User: What chemical problem does this site on TsaE, a tRNA threonylcarbamoyladenosine biosynthesis protein from a Paracoccaceae bacterium, pose for an 80-residue minibinder?

Target: MRELAYSLAPCLPQRGALLIKGPLGAGKTCFCRHLIQAKQVLEINHYEDVPSPTFTLIQTYQFDNSEIWHCDLYRINKSGELSELGLEEGFENALCLVEWPEKLDDAKINGLANIQIITNSNPDERELIFHSLSPRWKKFSNVFESIKF

Starting binder: QEDEEYFKTIRFDEKEDPRIILASLYARYSALLSDDEDEETIKNLKLLQEAVGNKEAYEKNPLKYLVALARLTARIFKSQ

This is the structural model for those sequences.
Amino acid sequence: MRELAYSLAPCLPQRGALLIKGPLGAGKTCFCRHLIQAKQVLEINHYEDVPSPTFTLIQTYQFDNSEIWHCDLYRINKSGELSELGLEEGFENALCLVEWPEKLDDAKINGLANIQIITNSNPDERELIFHSLSPRWKKFSNVFESIKF
Amino acid sequence: QEDEEYFKTIRFDEKEDPRIILASLYARYSALLSDDEDEETIKNLKLLQEAVGNKEAYEKNPLKYLVALARLTARIFKSQ
């Protein structure tokens, strides 16, 4: 997961949303952490701990010309609570990495991409499915194409 | 805008050596880069090669090699 995130982070768009789906323990927070840390090392030559945002709901990370919002919507029960978090503003002005995004209305999000993490009966195996219709994610998807197992 | 769809699936095993990702990208990046690259790019490619060939070196200081990987990725894909 870490190596994958470091290979992908240079090609993250400055604004938009990456929706990260998968069961508990699939590696969603680990992937988000390493994406954020990789960008920090590249841009400010330093990284910090990236704790799970399950209880804080949103944690923000500032860069020179961009901002990342790390979001966990697992605890959200109503769509009205999403408006109170300011996610609509985040989608317009930052890059949002969103865990448990099932409550979102995808049609309202510009620059959207999805990663679905699939587990199986072998607890060590992972399948990651990347999908986007947005050209903002073209370079990011090209890195995925370069990785062959 | 064109009707472009970006879709990719990767499968991996968390028990396998994670340097498999580095090896895949090293092979691709060395094919894409020329002999007249700048000194920093050549250094980063050598670091990536070292990580692929030396598990103990990688495990001792993985960030050294992951930064080199990320800088090569930026060089290749952001310059397009």

Expert: It mixes an exposed strand edge, which offers backbone hydrogen bonds, with hydrophobic patches and acidic side chains that are costly to bury unpaired. The binder lays a strand along that edge and two helices beside it. All structures and outcomes here are model predictions, and experiments might disagree.

User: Take E to M at position 4, R to Q at position 11 and L to F at position 66. Binder E4 grazes target S132 and L133, R11 salt-bridges target E127, and L66 meets target R2, E3 and Y6. True or false: predicted binding stays about equal?

Expert: False; it is far worse, with no reliable pose. Losing the salt bridge or crowding position 66 could be responsible.

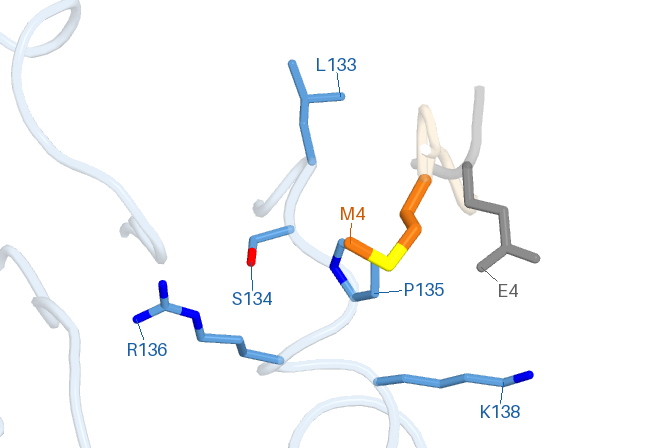
E to M at position 4, overlaid on the earlier pose near target L133 and P135, with the old side chain gray, the new orange and target residues blue. Only one of the repeated predictions is pictured each time, with dashes for its possible hydrogen bonds; only those that persist from model to model count as bonds in the text.

User: Evaluate E to G at position 4 with K to G at position 8. Binder K8 lies against target F144 and E145.

Expert: This probably outperforms the start and becomes the running best. G4 still grazes the target, and G8 keeps only its backbone bond to target F130. The contacts don't explain the gain.

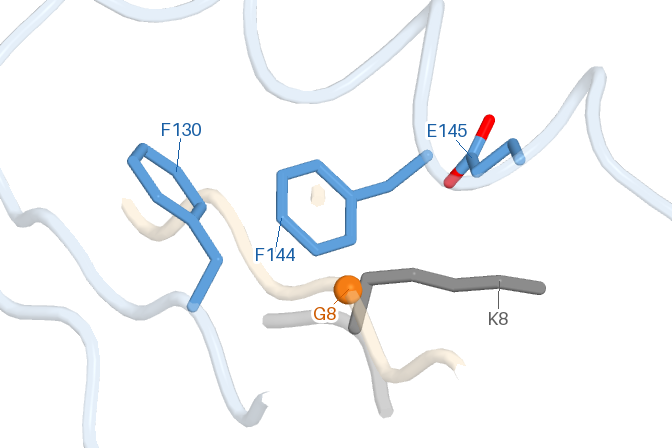
K to G at position 8, beside target F130, F144 and E145.

User: Do G to M at position 8, R to Y at position 11 and A to V at position 74 strengthen or weaken binding? Binder G8 and R11 hold target F130 and E127; A74 skims target P10.

Expert: They are predicted to weaken it. M8 reaches target F144 and E145, and V74 meets target P10. Y11 hydrogen-bonds to target E127, but that may not repay the lost charge pair.

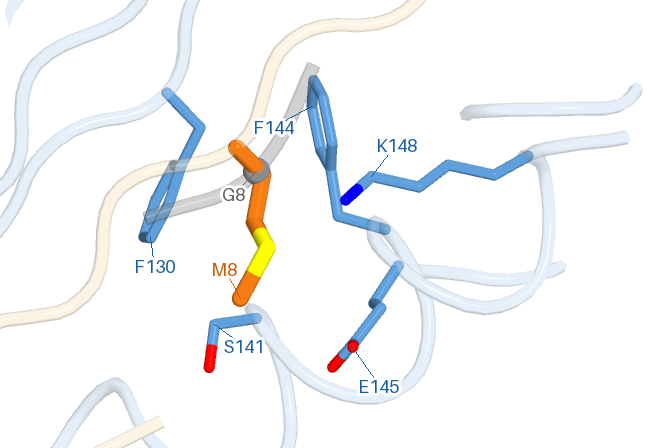
G to M at position 8, near target F144 and E145.

User: Do L to E at position 25 and A to R at position 74 damage the interface? Binder L25 rests on target S146 and I147; A74 skims target P10.

Expert: Yes, binding likely suffers. R74 bonds to target L42's backbone, but E25 hardly reaches target I147. A carboxylate probably suits that hydrophobic neighbour poorly.

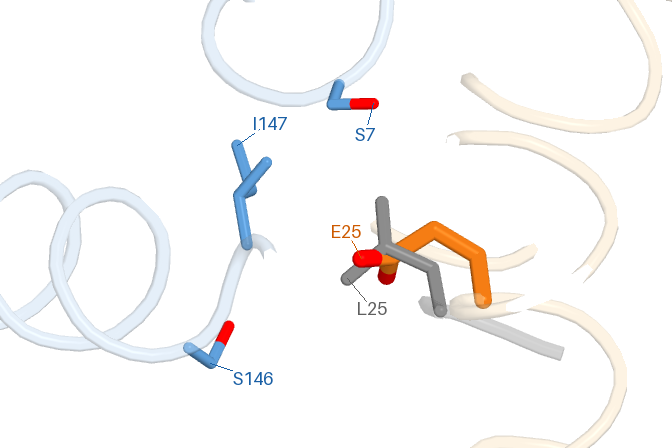
L to E at position 25, beside target S146 and I147.

User: Do T to S at position 9, D to N at position 13 and E to K at position 37 improve affinity? Binder T9 bonds to target E127 and L128, D13 sits by target D124 and E125, and E37 has no lasting contact.

Expert: Yes, predicted affinity improves, making this the running best. S9 keeps the target E127 bond, N13 touches target D124, and K37 stays clear. Less repulsion between acids is a plausible reason, though no replacement is isolated.

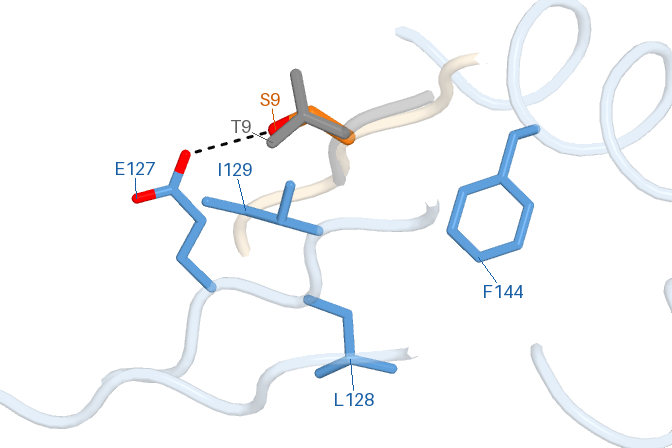
T to S at position 9, beside target E127 and L128.

User: Consider E to Y at position 5 and F to P at position 7. Binder E5 hydrogen-bonds to target H131, which F7 also touches. My claim is that predicted binding stays level.

Expert: True, so the running best stands. Y5 leans on target H131 and P7's backbone bonds to target S141, perhaps offsetting the losses.

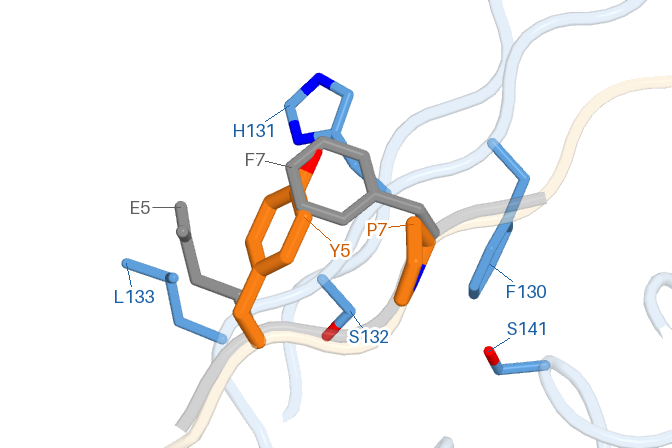
E to Y at position 5 and F to P at position 7, near target H131 and S141.

User: How do Q to N at position 1, E to D at position 5 and Y to F at position 58 compare? Binder Q1 has no stable contact, while E5 and Y58 hydrogen-bond to target H131 and E3 respectively.

Expert: They probably underperform the running best. N1 stays free and D5 keeps its bond. F58 lacks the hydroxyl that engages target E3, the likeliest cost.

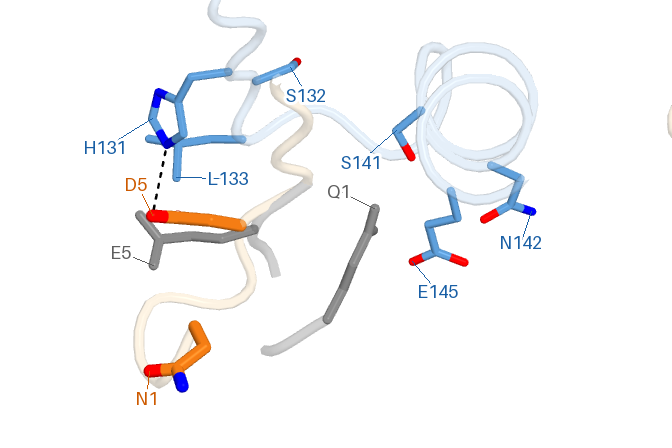
E to D at position 5 and Q to N at position 1, near target H131 and S141.

User: Is binding stronger or weaker with E to Y at position 5 and T to S at position 73? Binder E5 bonds to target H131; T73 bonds to target S7's backbone and touches target P10 and V143.

Expert: Neither; predicted binding is about the same. Y5 rests on target H131 and L133. S73 keeps only the contacts with target S7, suggesting the hydroxyl matters more than the methyl.

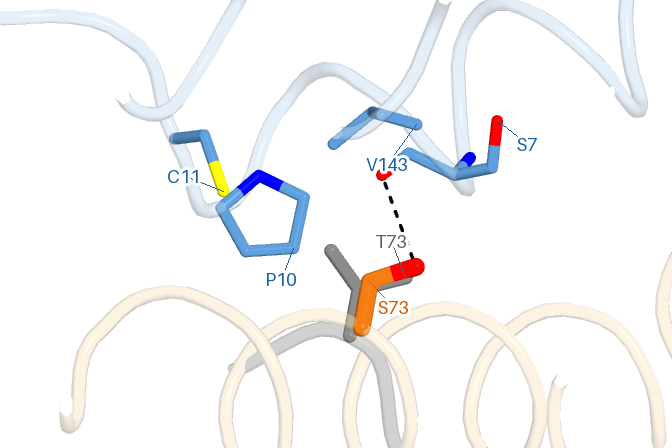
T to S at position 73, beside target S7, P10 and V143.

User: Do F to M at position 12 and I to T at position 21 harm the interface? Binder F12 meets target M1, R126 and L128; I21 meets target E3 and F149.

Expert: No, binding likely holds. Flexible M12 keeps those contacts and adds target L4, possibly compensating as T21 loses target F149.

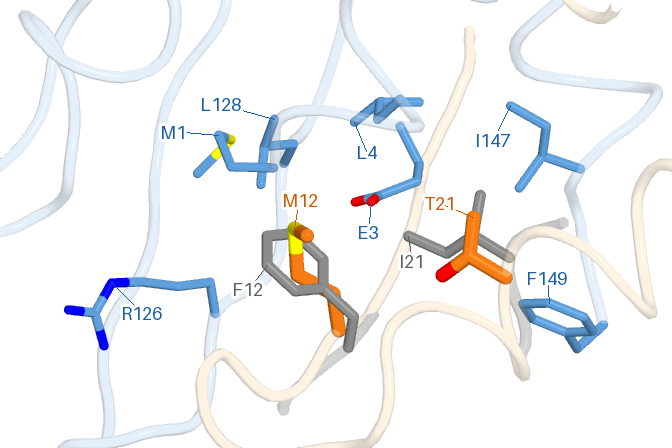
F to M at position 12 and I to T at position 21, near target L4 and F149.

User: Is affinity better with I to L at position 10 and Y to H at position 29? Binder I10 nestles among target L4, F144, I147 and F149; Y29 brushes target S7, V143 and S146.

Expert: No, predicted affinity is poorer. L10 trades target L4 and F149 for packing against L128, and H29 loses touch. Leucine's branching may fit this pocket less well.

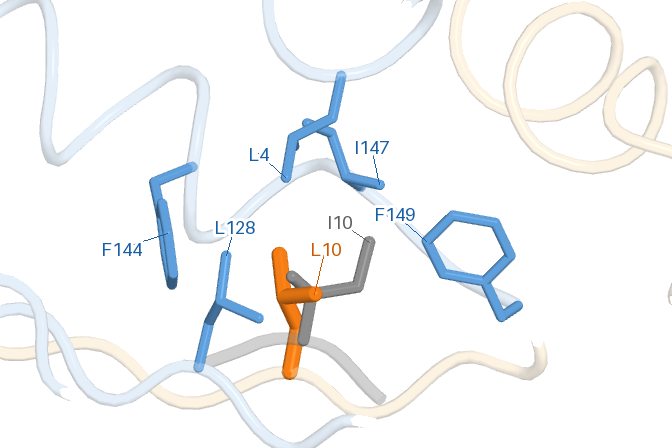
I to L at position 10, among target L4, L128, F144, I147 and F149.

User: Take L to F at position 63 and L to M at position 66. Binder L63 touches target Y6 and Y47; L66 touches target R2, E3 and Y6. True or false: predicted binding is unchanged?

Expert: False; it is worse. M66 keeps its partners, but F63 loses target Y6. Leucines may fit better between these helices.

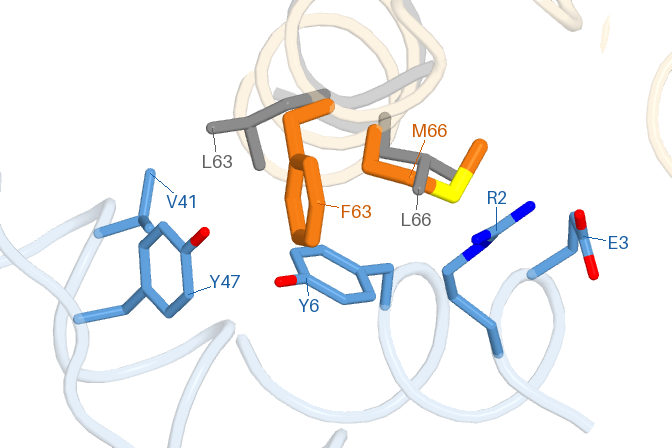
L to M at position 66 and L to F at position 63, near target Y6 and Y47.

User: Evaluate Y to F at position 6, G to T at position 8 and A to S at position 70. Binder Y6 covers target P135 and K138, G8 pairs with target F130, and A70 meets target P10 and L42.

Expert: This probably matches the running best. F6 keeps that cover, so the hydroxyl seems dispensable. T8 reaches target F144 and E145, and S70 bonds to target Y6's backbone, without net benefit.

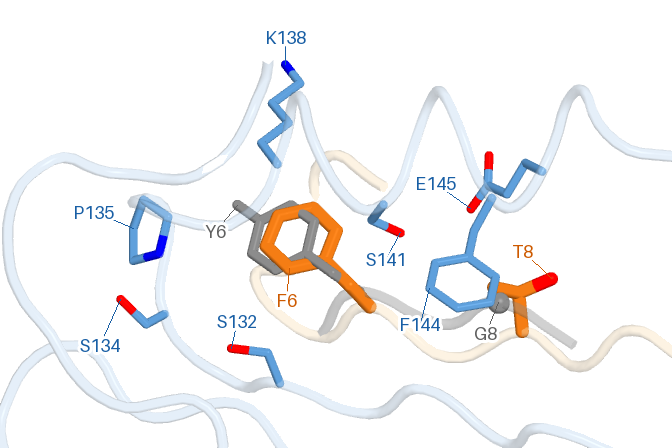
Y to F at position 6 and G to T at position 8, near target P135 and F144.

User: Do I to V at position 10 and R to S at position 28 strengthen or weaken binding? Binder I10 fills the pocket by target F144 and F149; R28 lies against target S146.

Expert: They are predicted to strengthen it, giving a new running best. V10 loses target F144 but keeps L4, I147 and F149, while S28 bonds to target S146's backbone. Retained strand-friendly branching and the new bond may both help.

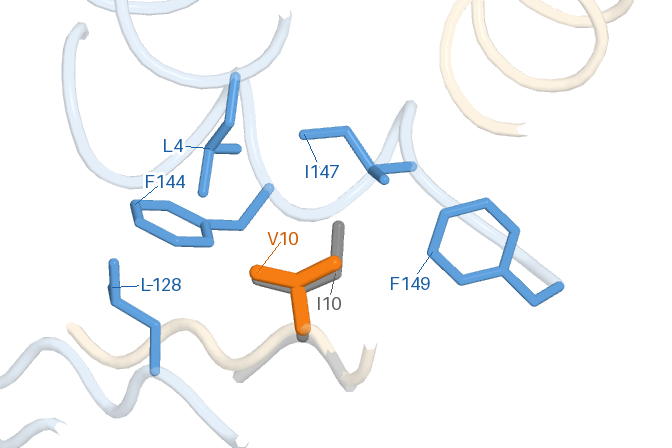
I to V at position 10, among target L4, I147 and F149.

User: Is the interface damaged by E to Y at position 5, A to D at position 27 and E to P at position 39? Of these binder residues, only E5 steadily contacts the target, at H131 and L133.

Expert: No, binding likely holds. Y5 keeps only target L133, and D27 and P39 stay clear. The lost hydrogen bond appears expendable.

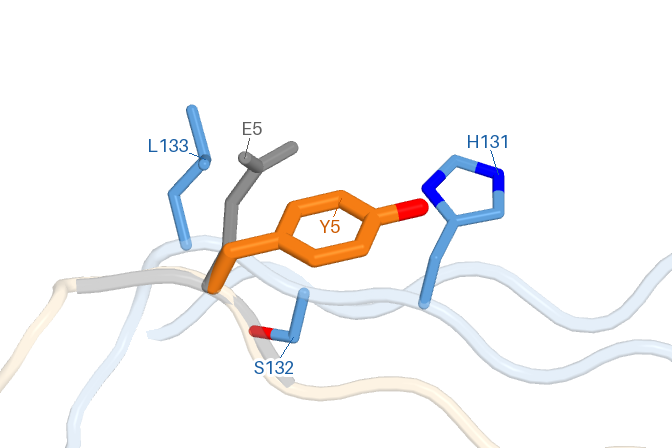
E to Y at position 5, beside target H131 and L133.

User: Does affinity improve with E to D at position 14 and Y to I at position 58? Binder E14 pairs with target D124's backbone and touches target R126; Y58 bonds to target E3.

Expert: No, predicted affinity falls. The shorter D14 keeps its backbone bond but misses target R126, and I58 loses contact. Either loss could matter.

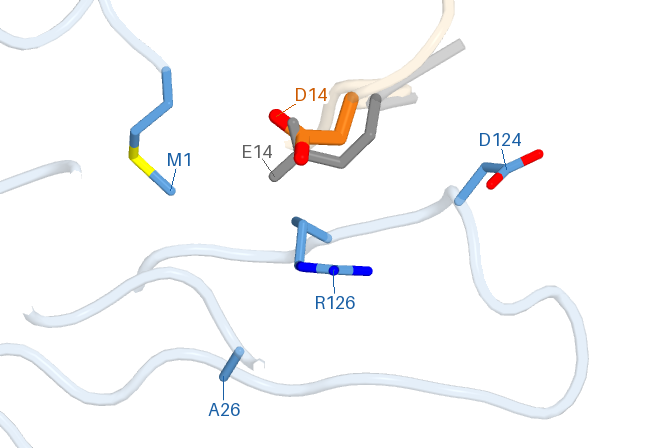
E to D at position 14, beside target D124 and R126.

User: Consider D to N at position 3 and F to P at position 7. Binder D3 has no lasting contact; F7 touches target H131. I claim predicted binding stays about equal.

Expert: True. N3 remains free and P7's backbone again bonds to target S141, so the aromatic ring seems optional.

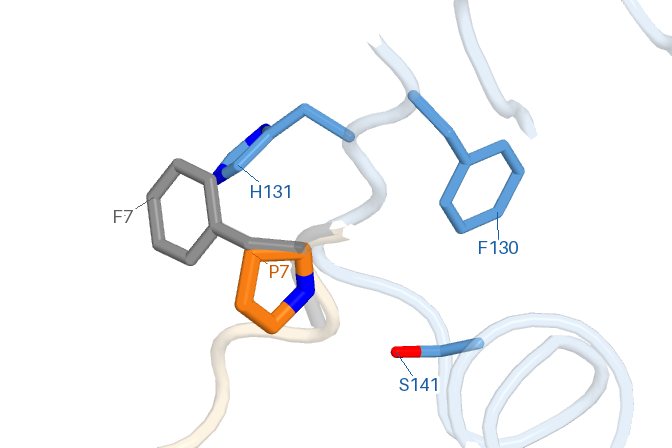
F to P at position 7, near target H131 and S141.

User: How do Y to Q at position 58, T to V at position 73 and F to M at position 77 compare? Binder Y58 and T73 bond to target E3 and S7 respectively; F77 covers target C11, N142 and V143.

Expert: They probably underperform the running best by a wide margin. Q58 loses contact, V73 has no hydroxyl to bond with, and M77 keeps only target C11. These losses may compound.

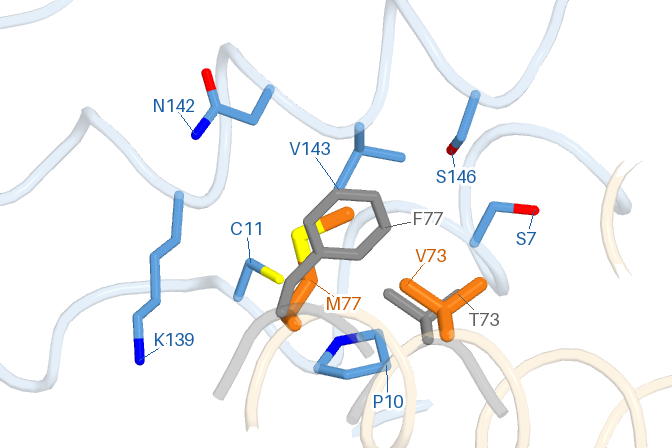
F to M at position 77 and T to V at position 73, near target S7, C11 and V143.

User: Which design is best overall, and what does this target want?

Expert: The best carries binder G4, G8, S9, V10, N13, S28 and K37, and is predicted to bind far better than the start.

Final binder: QEDGEYFGSVRFNEKEDPRIILASLYASYSALLSDDKDEETIKNLKLLQEAVGNKEAYEKNPLKYLVALARLTARIFKSQ

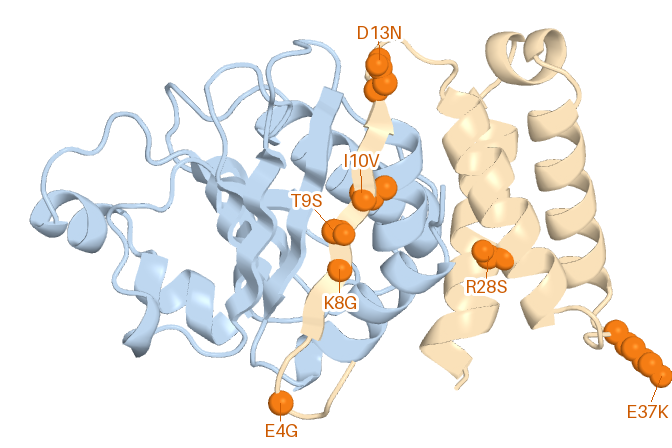
The final complex, with the target pale blue, the binder pale orange and changed side chains as orange spheres.

The predictions favor a strand pairing with the target's backbone through binder positions 6, 8, 10, 12 and 14. Along it, they favor a ring at 6, a small residue at 8, valine or isoleucine at 10, arginine at 11 for target E127, a hydrophobic residue at 12 and a neutral one at 13. On the binder's helices, they favor leucines at 25, 63 and 66, serine at 28, tyrosine at 58 for target E3, a hydroxyl at 73 and phenylalanine at 77. Binder positions 5 and 7 appear tolerant.

Because replacements come in groups, each preference is an inference. The predictions argue against acids facing target D124 or I147, extra bulk at binder positions 63, 66 or 74, and giving up binder R11 or Y58.